Student: How does a helical binder cover a patch of exposed hydrophobic side chains on β-strands while also satisfying the acidic and basic groups around it? That is the problem posed by this site on ribosome hibernation promoting factor from Acidobacteriota.

The target sequence is: MKIDFTGRGFEITPSIRSHTQAKLERLLKHLDGIQDVTVVFSVEKYRQKCEINFLSSKHSFHGAEETDDMLASIDGVIEKLEKQARKLKTKRVTSKRKGQETIRVNGETALTGSSEPEIRIIHTKPNEIKPMTVEEAVEQLQKSSHEFLVFQNSESDRLGVVFKRKDGHYGFVEDRA

The starting minibinder, 74 residues long, is: GLRRVLREAYEKFRGNPRIGMLVEDVMQLRRPRDIKRRLRRHYRGVRGNSRNARLMRVMILQFLEVVEDDEAHQ

Backbone model:
Amino acid sequence: MKIDFTGRGFEITPSIRSHTQAKLERLLKHLDGIQDVTVVFSVEKYRQKCEINFLSSKHSFHGAEETDDMLASIDGVIEKLEKQARKLKTKRVTSKRKGQETIRVNGETALTGSSEPEIRIIHTKPNEIKPMTVEEAVEQLQKSSHEFLVFQNSESDRLGVVFKRKDGHYGFVEDRA
Amino acid sequence: GLRRVLREAYEKFRGNPRIGMLVEDVMQLRRPRDIKRRLRRHYRGVRGNSRNARLMRVMILQFLEVVEDDEAHQ
């Protein structure tokens, strides 16, 4: 799928592009005949706007959000477009089946599931932040090839990081209360 | 050093656009004083106490310590 990105007073970094593209591709998978997908980022002082246009086989879609945070604007406009697309699909089906509010989500999920790639990545445990003491965190970091370990400090109940220093000792930082 | 820590953070938090943007911004800089100034600016800009805000703050604090550690052992 080709998405045309334009920035006006805004630098489109890899992270912004990747985030926007991933969310858009997830939305657009469920629509037929998608064409002319354009995303425009614009900044005027503190106003950060994201505007998205695309065509499907049946409809044209337009959304815009303007906030003080471009990531919030991106997420907001995509959410609006998701709701628009969902309403158009469920309008034909839902008019017959009242009381399936969970099915509206499940219906979306079923369409999503059937169109989702076959590739599955199996991880025993994703990189979740685990509660432990600083001493336990250092021990785990010492056994690993990683440079640092993020953990929930069980003694302070704050987020912390232990990291390897050049002198062979370990550093520790912790978020404010 | 700092570049390895930044690369590991980028990969470990690839699904987090805030961390991604932070690393991308800092990775462009070469001089420690420019890096520290930029990191402190990012730190001041983190608002609230959501899980993401707390992660951002602690990652920035770590990056600052790593820069200091690199300077001390040049």
């Amino acid at each position: 799928m080709k998405i045309d990105f334009t920035g006006r007073g805004f630098e489109i970094t890899p992270s912004i592009r990747s985030h926007t593209q991933a969310k858009l591709e997830r939305l657009l998978k469920h629509l037929d005949g998608i064409q002319d997908v354009t995303v425009v980022f614009s900044v005027e002082k503190y106003r950060q706007k994201c505007e998205i246009n695309f065509l499907s086989s049946k409809h044209s879609f337009h959304g815009a959000e303007e906030t003080d945070d471009m990531l919030a604007s991106i997420d907001g406009v995509i959410e609006k477009l998701e709701k628009q697309a969902r309403k158009l699909k469920t309008k034909r089906v839902t008019s017959k089946r009242k009381g399936q509010e969970t099915i509206r989500v499940n219906g979306e999920t079923a369409l999503t599931g059937s169109s989702e790639p076959e590739i599955r990545i199996i991880h025993t445990k994703p990189n979740e932040i685990k509660p432990m003491t600083v001493e336990e965190a250092v021990e785990q970091l010492q056994k690993s090839s990683h440079e640092f370990l993020v953990f929930q400090n069980s003694e302070s109940d704050r987020l912390g990081v232990v990291f390897k220093r050049k002198d062979g000792h370990y550093g520790f930082v912790e978020d404010r209360a | 050093g700092l570049r390895r820590v930044l690369r590991e953070a980028y990969e470990k938090f690839r699904g987090n656009p805030r961390i991604g943007m932070l690393v991308e911004d800092v990775m462009q800089l070469r001089r420690p004083r420019d890096i520290k100034r930029r990191l402190r600016r990012h730190y001041r800009g983190v608002r609230g106490n959501s899980r993401n805000a707390r992660l951002m703050r602690v990652m920035i604090l770590q990056f600052l310590e790593v820069v200091e550690d690199d300077e001390a052992h040049q």

Tutor: Burying nonpolar surface is generally favorable, but stripping water from a charge is costly unless it finds a partner. Every structure and every verdict on binding here comes from prediction, with nothing measured.

Student: Where does the starting design, our first baseline, sit?

Tutor: Its helix 4 lies across the target's strands, helix 1 meets target Glu147 and Phe148, and helix 2 reaches a separate patch around target Ser15 and Leu71.

Student: How does the first trial, A9L/E24D/M59L, fare?

Tutor: It scores far below the baseline. Binder Glu24 in helix 2 hydrogen-bonds to target Thr13 and Ser15, which the shorter Asp hardly reaches. In helix 4, Leu59 loses methionine's contact with target Phe148, while Leu9 in helix 1 still meets that ring, as alanine does. Either loss could matter, but the mutations aren't separated.

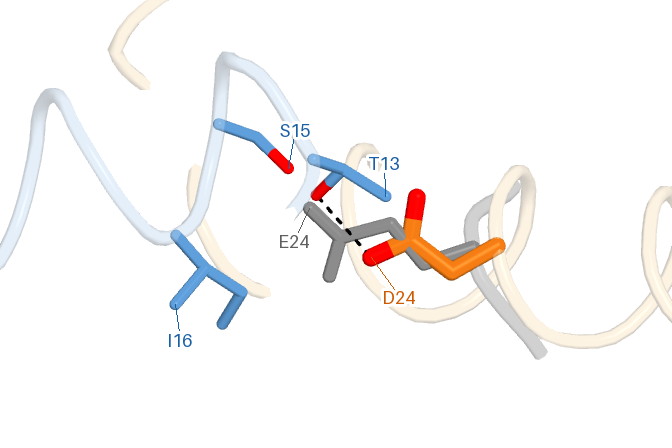
E24D is shown with the old side chain gray, the new one orange, and target Thr13, Ser15 and Ile16 blue. Each close-up shows one of several predicted models, with close polar atoms joined by dashes; the text follows the consensus of the predictions, so the two can differ.

Student: What about E8K/E24K/L55F?

Tutor: Far below as well. In the baseline, binder Glu8 hydrogen-bonds to target His146 and the Glu147 backbone, and binder Leu55 rests against target Leu159. The variant can't be placed reliably, so its contacts are unknown. Reversing two charges may disrupt the polar contacts, though the bulkier Phe could also contribute.

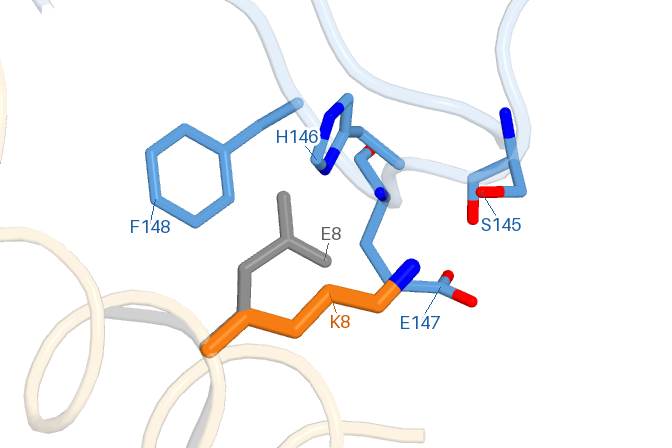
E8K appears beside target His146, Glu147 and Phe148.

Student: And R47Y/R51N/D70E?

Tutor: The trio scores far below the baseline, with no dependable binding geometry. Binder Asp70 in helix 4 normally forms a salt bridge with target Lys166, while the two arginines make little or no contact. Glu keeps the charge, so the contacts don't readily explain the drop.

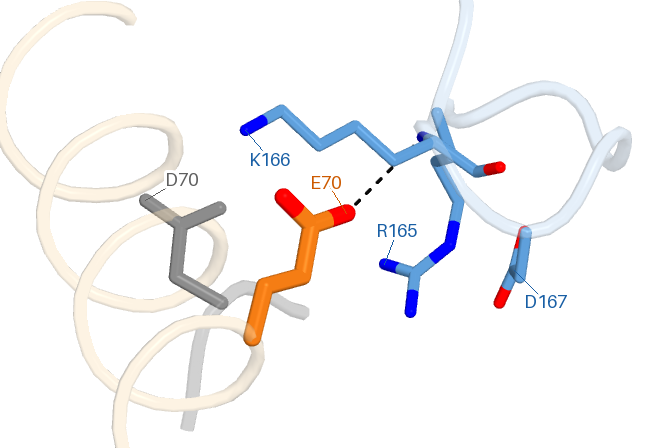
D70E is drawn with target Arg165, Lys166 and Asp167.

Student: What does V5E do?

Tutor: It scores far below the baseline. Binder Val5 in helix 1 nestles against target Glu147 and Phe148, and the variant has no convincing placement. A carboxylate is probably unwelcome between another acid and an aromatic ring.

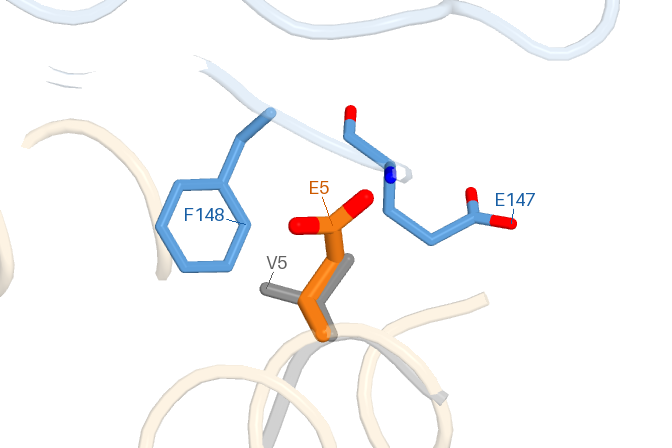
V5E is shown near target Glu147 and Phe148.

Student: How about D69K?

Tutor: Again far below. Binder Asp69 in helix 4 pairs with target Arg165 and hydrogen-bonds to the Lys166 backbone. With Lys, the complex becomes uncertain, plausibly because a positive charge now faces a basic patch and can't accept that hydrogen bond.

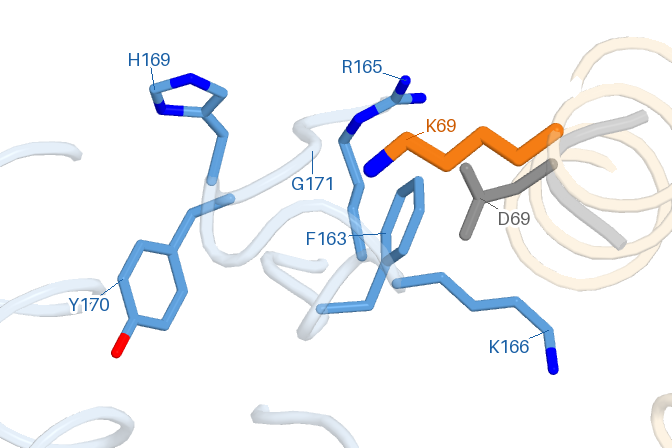
D69K appears with target Phe163, Arg165 and Lys166.

Student: And R57Y, on the same helix?

Tutor: That scores far below the baseline too. Binder Arg57 forms a salt bridge with target Asp175, despite lying close to target Arg176. Tyr removes both attraction and repulsion, and no clear docking emerges, suggesting that the attraction matters more.

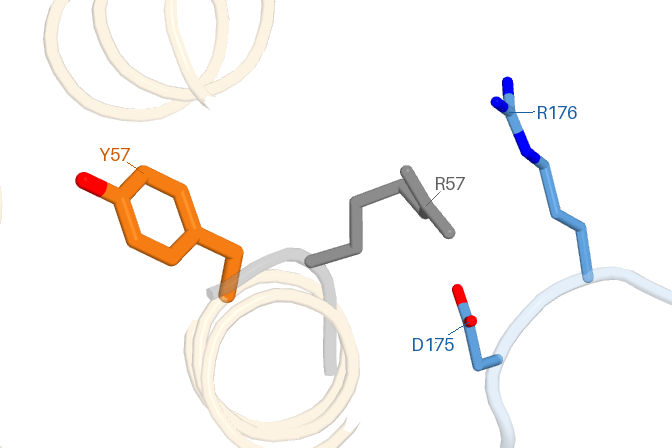
R57Y is drawn beside target Asp175 and Arg176.

Student: What happens with Y10M/G48S/M59I?

Tutor: It scores above the baseline, and all three mutations carry forward. Binder Tyr10 in helix 1 and Gly48 in a loop only graze the target, and their replacements make no lasting contact. Ile59 brushes target Phe148 and Val150, where Met presses on Phe148, and binder Lys12 loses a hydrogen bond. These contacts don't account for the gain.

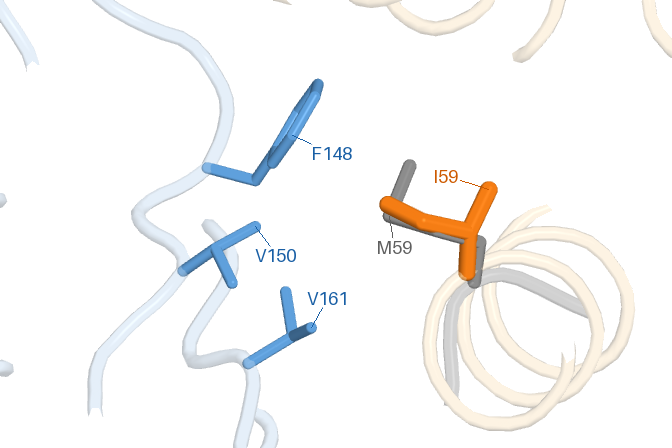
M59I is shown with target Phe148, Val150 and Val161.

Student: From there, what of V5E/R51W/R57H?

Tutor: It scores far below the new baseline and can't be positioned with confidence. Glu5 again brings an acid toward target Glu147, and the mostly neutral His57 probably forfeits the bridge to target Asp175. Binder Arg51 has no stable contact to lose, but Trp's own effect isn't isolated.

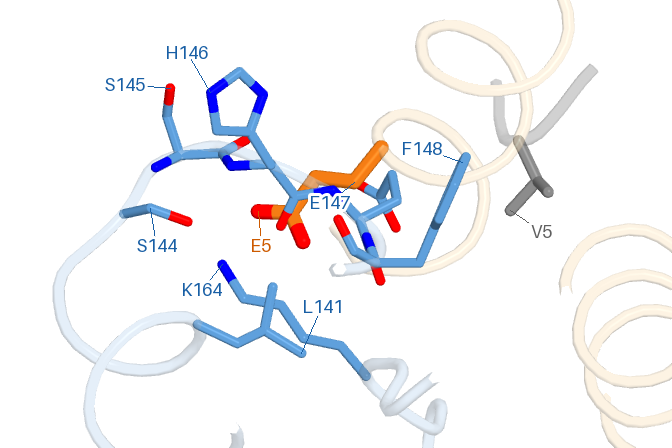
V5E appears among target His146, Glu147, Phe148 and Lys164.

Student: What if I59M restores the methionine?

Tutor: The design scores far below the baseline. Met59 regains its contact with target Phe148, but the binder shifts: its Met21 leaves target Leu71, and its Asp69 no longer packs against target Lys166. This isolates Ile59 as important in this background. Perhaps its compact, branched shape helps seat the helices.

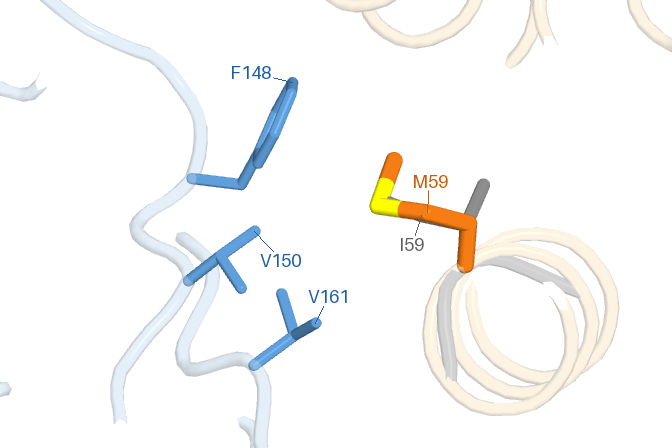
I59M is drawn with target Phe148, Val150 and Val161.

Student: How does L61F do?

Tutor: Far below the baseline. Binder Leu61 in helix 4 lies against target Val173, and with Phe the arrangement is unresolved. Both are hydrophobic, so the ring's size or shape may be the difficulty.

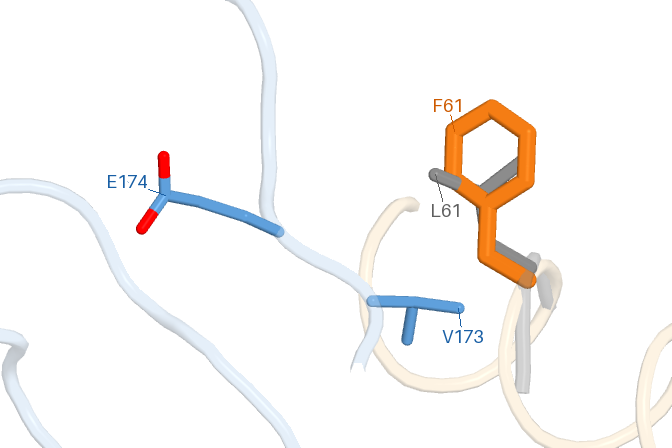
L61F is shown beside target Val173 and Glu174.

Student: And R18I, over in helix 2?

Tutor: This also scores far below the baseline. Binder Arg18 makes a salt bridge with the target's Asp69 and leans on its Leu71. Ile can't supply the charge, which may be why no trustworthy complex results.

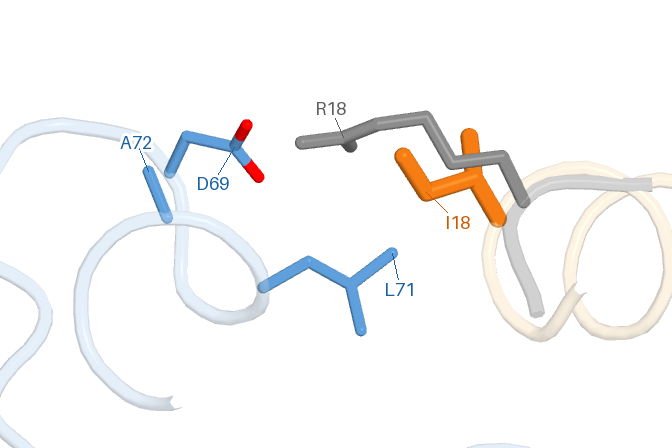
R18I appears near target Asp69, Leu71 and Ala72.

Student: What comes of E8D/A9L/E24Q?

Tutor: A score far below the baseline, and no reliable placement. Asp shortens binder Glu8's reach toward target His146, Leu9 adds bulk by target Phe148, and Gln24 removes a charge near target Thr13 and Ser15. Any of these could be responsible.

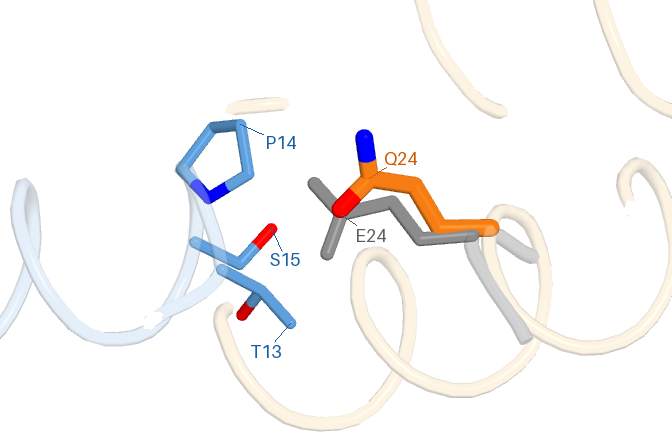
E24Q is drawn with target Thr13, Pro14 and Ser15.

Student: What about Q62L?

Tutor: It scores above the baseline and is kept. Binder Gln62 in helix 4 sits among target Phe148, Val161 and Phe163, and Leu touches the same residues. The likely benefit is replacing a polar amide with hydrocarbon in nonpolar surroundings. Binder Lys12 also regains its hydrogen bond to the target's Phe148 backbone, and binder His73 reaches target Asp167, although binder Val66 loses target Phe163.

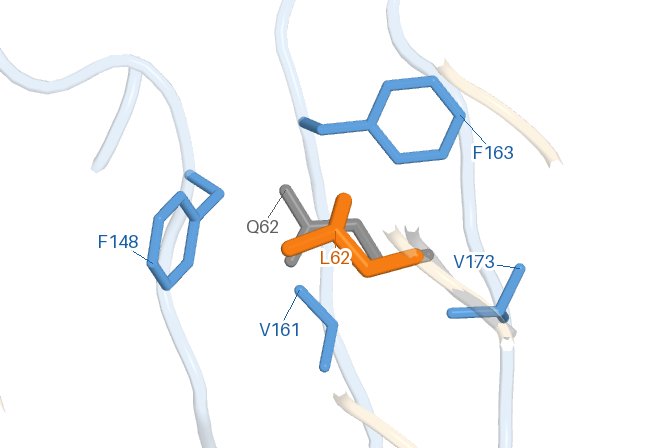
Q62L is shown among target Phe148, Val161, Phe163 and Val173.

Student: With Leu62 in place, what does K12L do?

Tutor: It scores about level with the baseline, so Lys stays. Leu12 in helix 1 still touches target Phe148 but gives up the backbone hydrogen bond and the contact with target His146. Those seem dispensable, or are offset as binder Arg54 meets target Asp175.

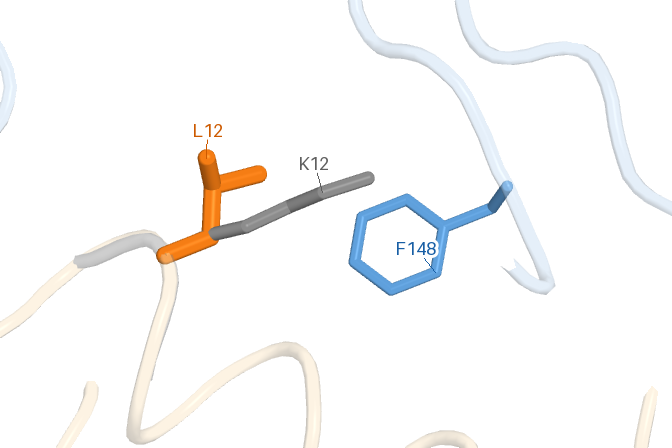
K12L appears next to target Phe148.

Student: And R14Y/L55V/L61F?

Tutor: This trial scores below the baseline. Binder loop position 14 has no consistent contact either way, and the smaller Val55 still touches target Leu159. Phe61 keeps target Val173 and adds Glu174, so the ring can be accommodated here. The decline agrees with the earlier L61F trial, but can't be pinned on one mutation.

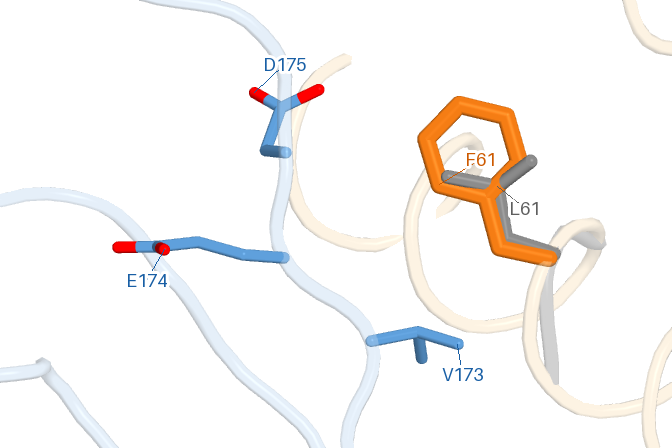
L61F is drawn beside target Val173, Glu174 and Asp175.

Student: How does L62K fare?

Tutor: Far below the baseline, with no credible docking. Lys would put a charge where binder Leu62 meets target Phe148, Val161 and Phe163. The order of Leu, then Gln, then Lys fits a rising cost of removing each side chain from water.

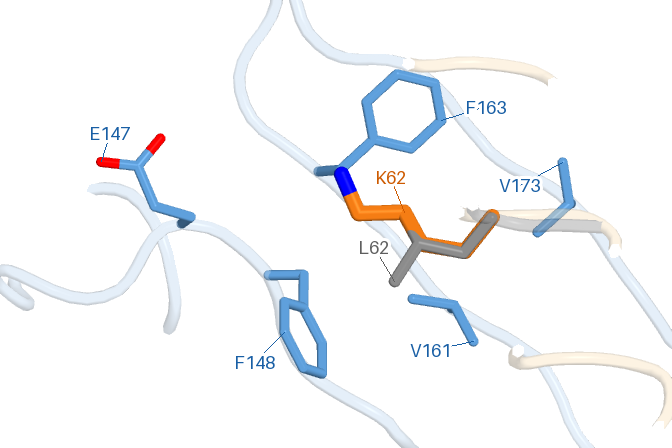
L62K is shown with target Phe148, Val161 and Phe163.

Student: And D70Q?

Tutor: It scores roughly even with the baseline and isn't adopted. Binder Gln70 still touches target Lys166 without Asp's salt bridge, and binder Lys12 loses its hydrogen bond to the target backbone. That charge pair appears to add little.

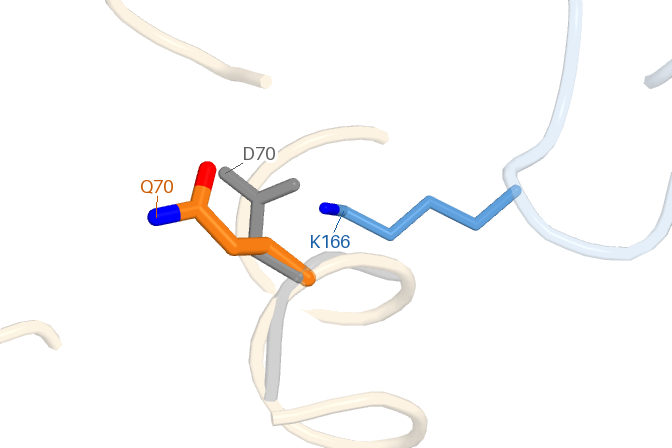
D70Q appears beside target Lys166.

Student: Which design is best overall?

Tutor: The one carrying Y10M/G48S/M59I/Q62L, which scores far above the start and has a confidently predicted interface.

Its sequence is: GLRRVLREAMEKFRGNPRIGMLVEDVMQLRRPRDIKRRLRRHYRGVRSNSRNARLMRVIILLFLEVVEDDEAHQ

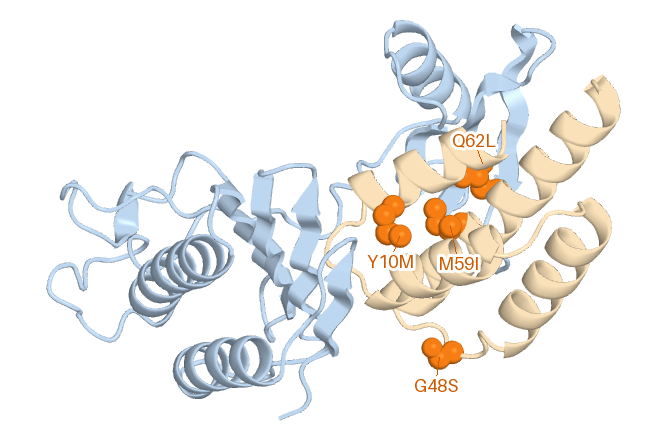
The final complex shows the target in pale blue and the binder in pale orange, with Y10M/G48S/M59I/Q62L as orange spheres.

Student: So what does this target want from a binder?

Tutor: The predictions favor an aliphatic face on helix 4: Leu62 against target Phe148, Val161 and Phe163, and Leu61 against target Val173, with binder Leu55 and Val58 covering target Leu159. At binder position 59 they prefer Ile to Met, despite its light contact. Helix 1 adds nonpolar Val5 beside target Phe148.

Around that core, they favor complementary charges, with binder Arg57 facing target Asp175 and binder Asp69 facing target Arg165. Binder Arg18 also seems worth keeping, although helix 2 isn't among the final contacts. Positions 12 and 70 are more forgiving, accepting Leu and Gln respectively.

The predictions argue against an acid at binder position 5, a base at 62 or 69, a neutral residue at 57, and an aromatic ring at 61.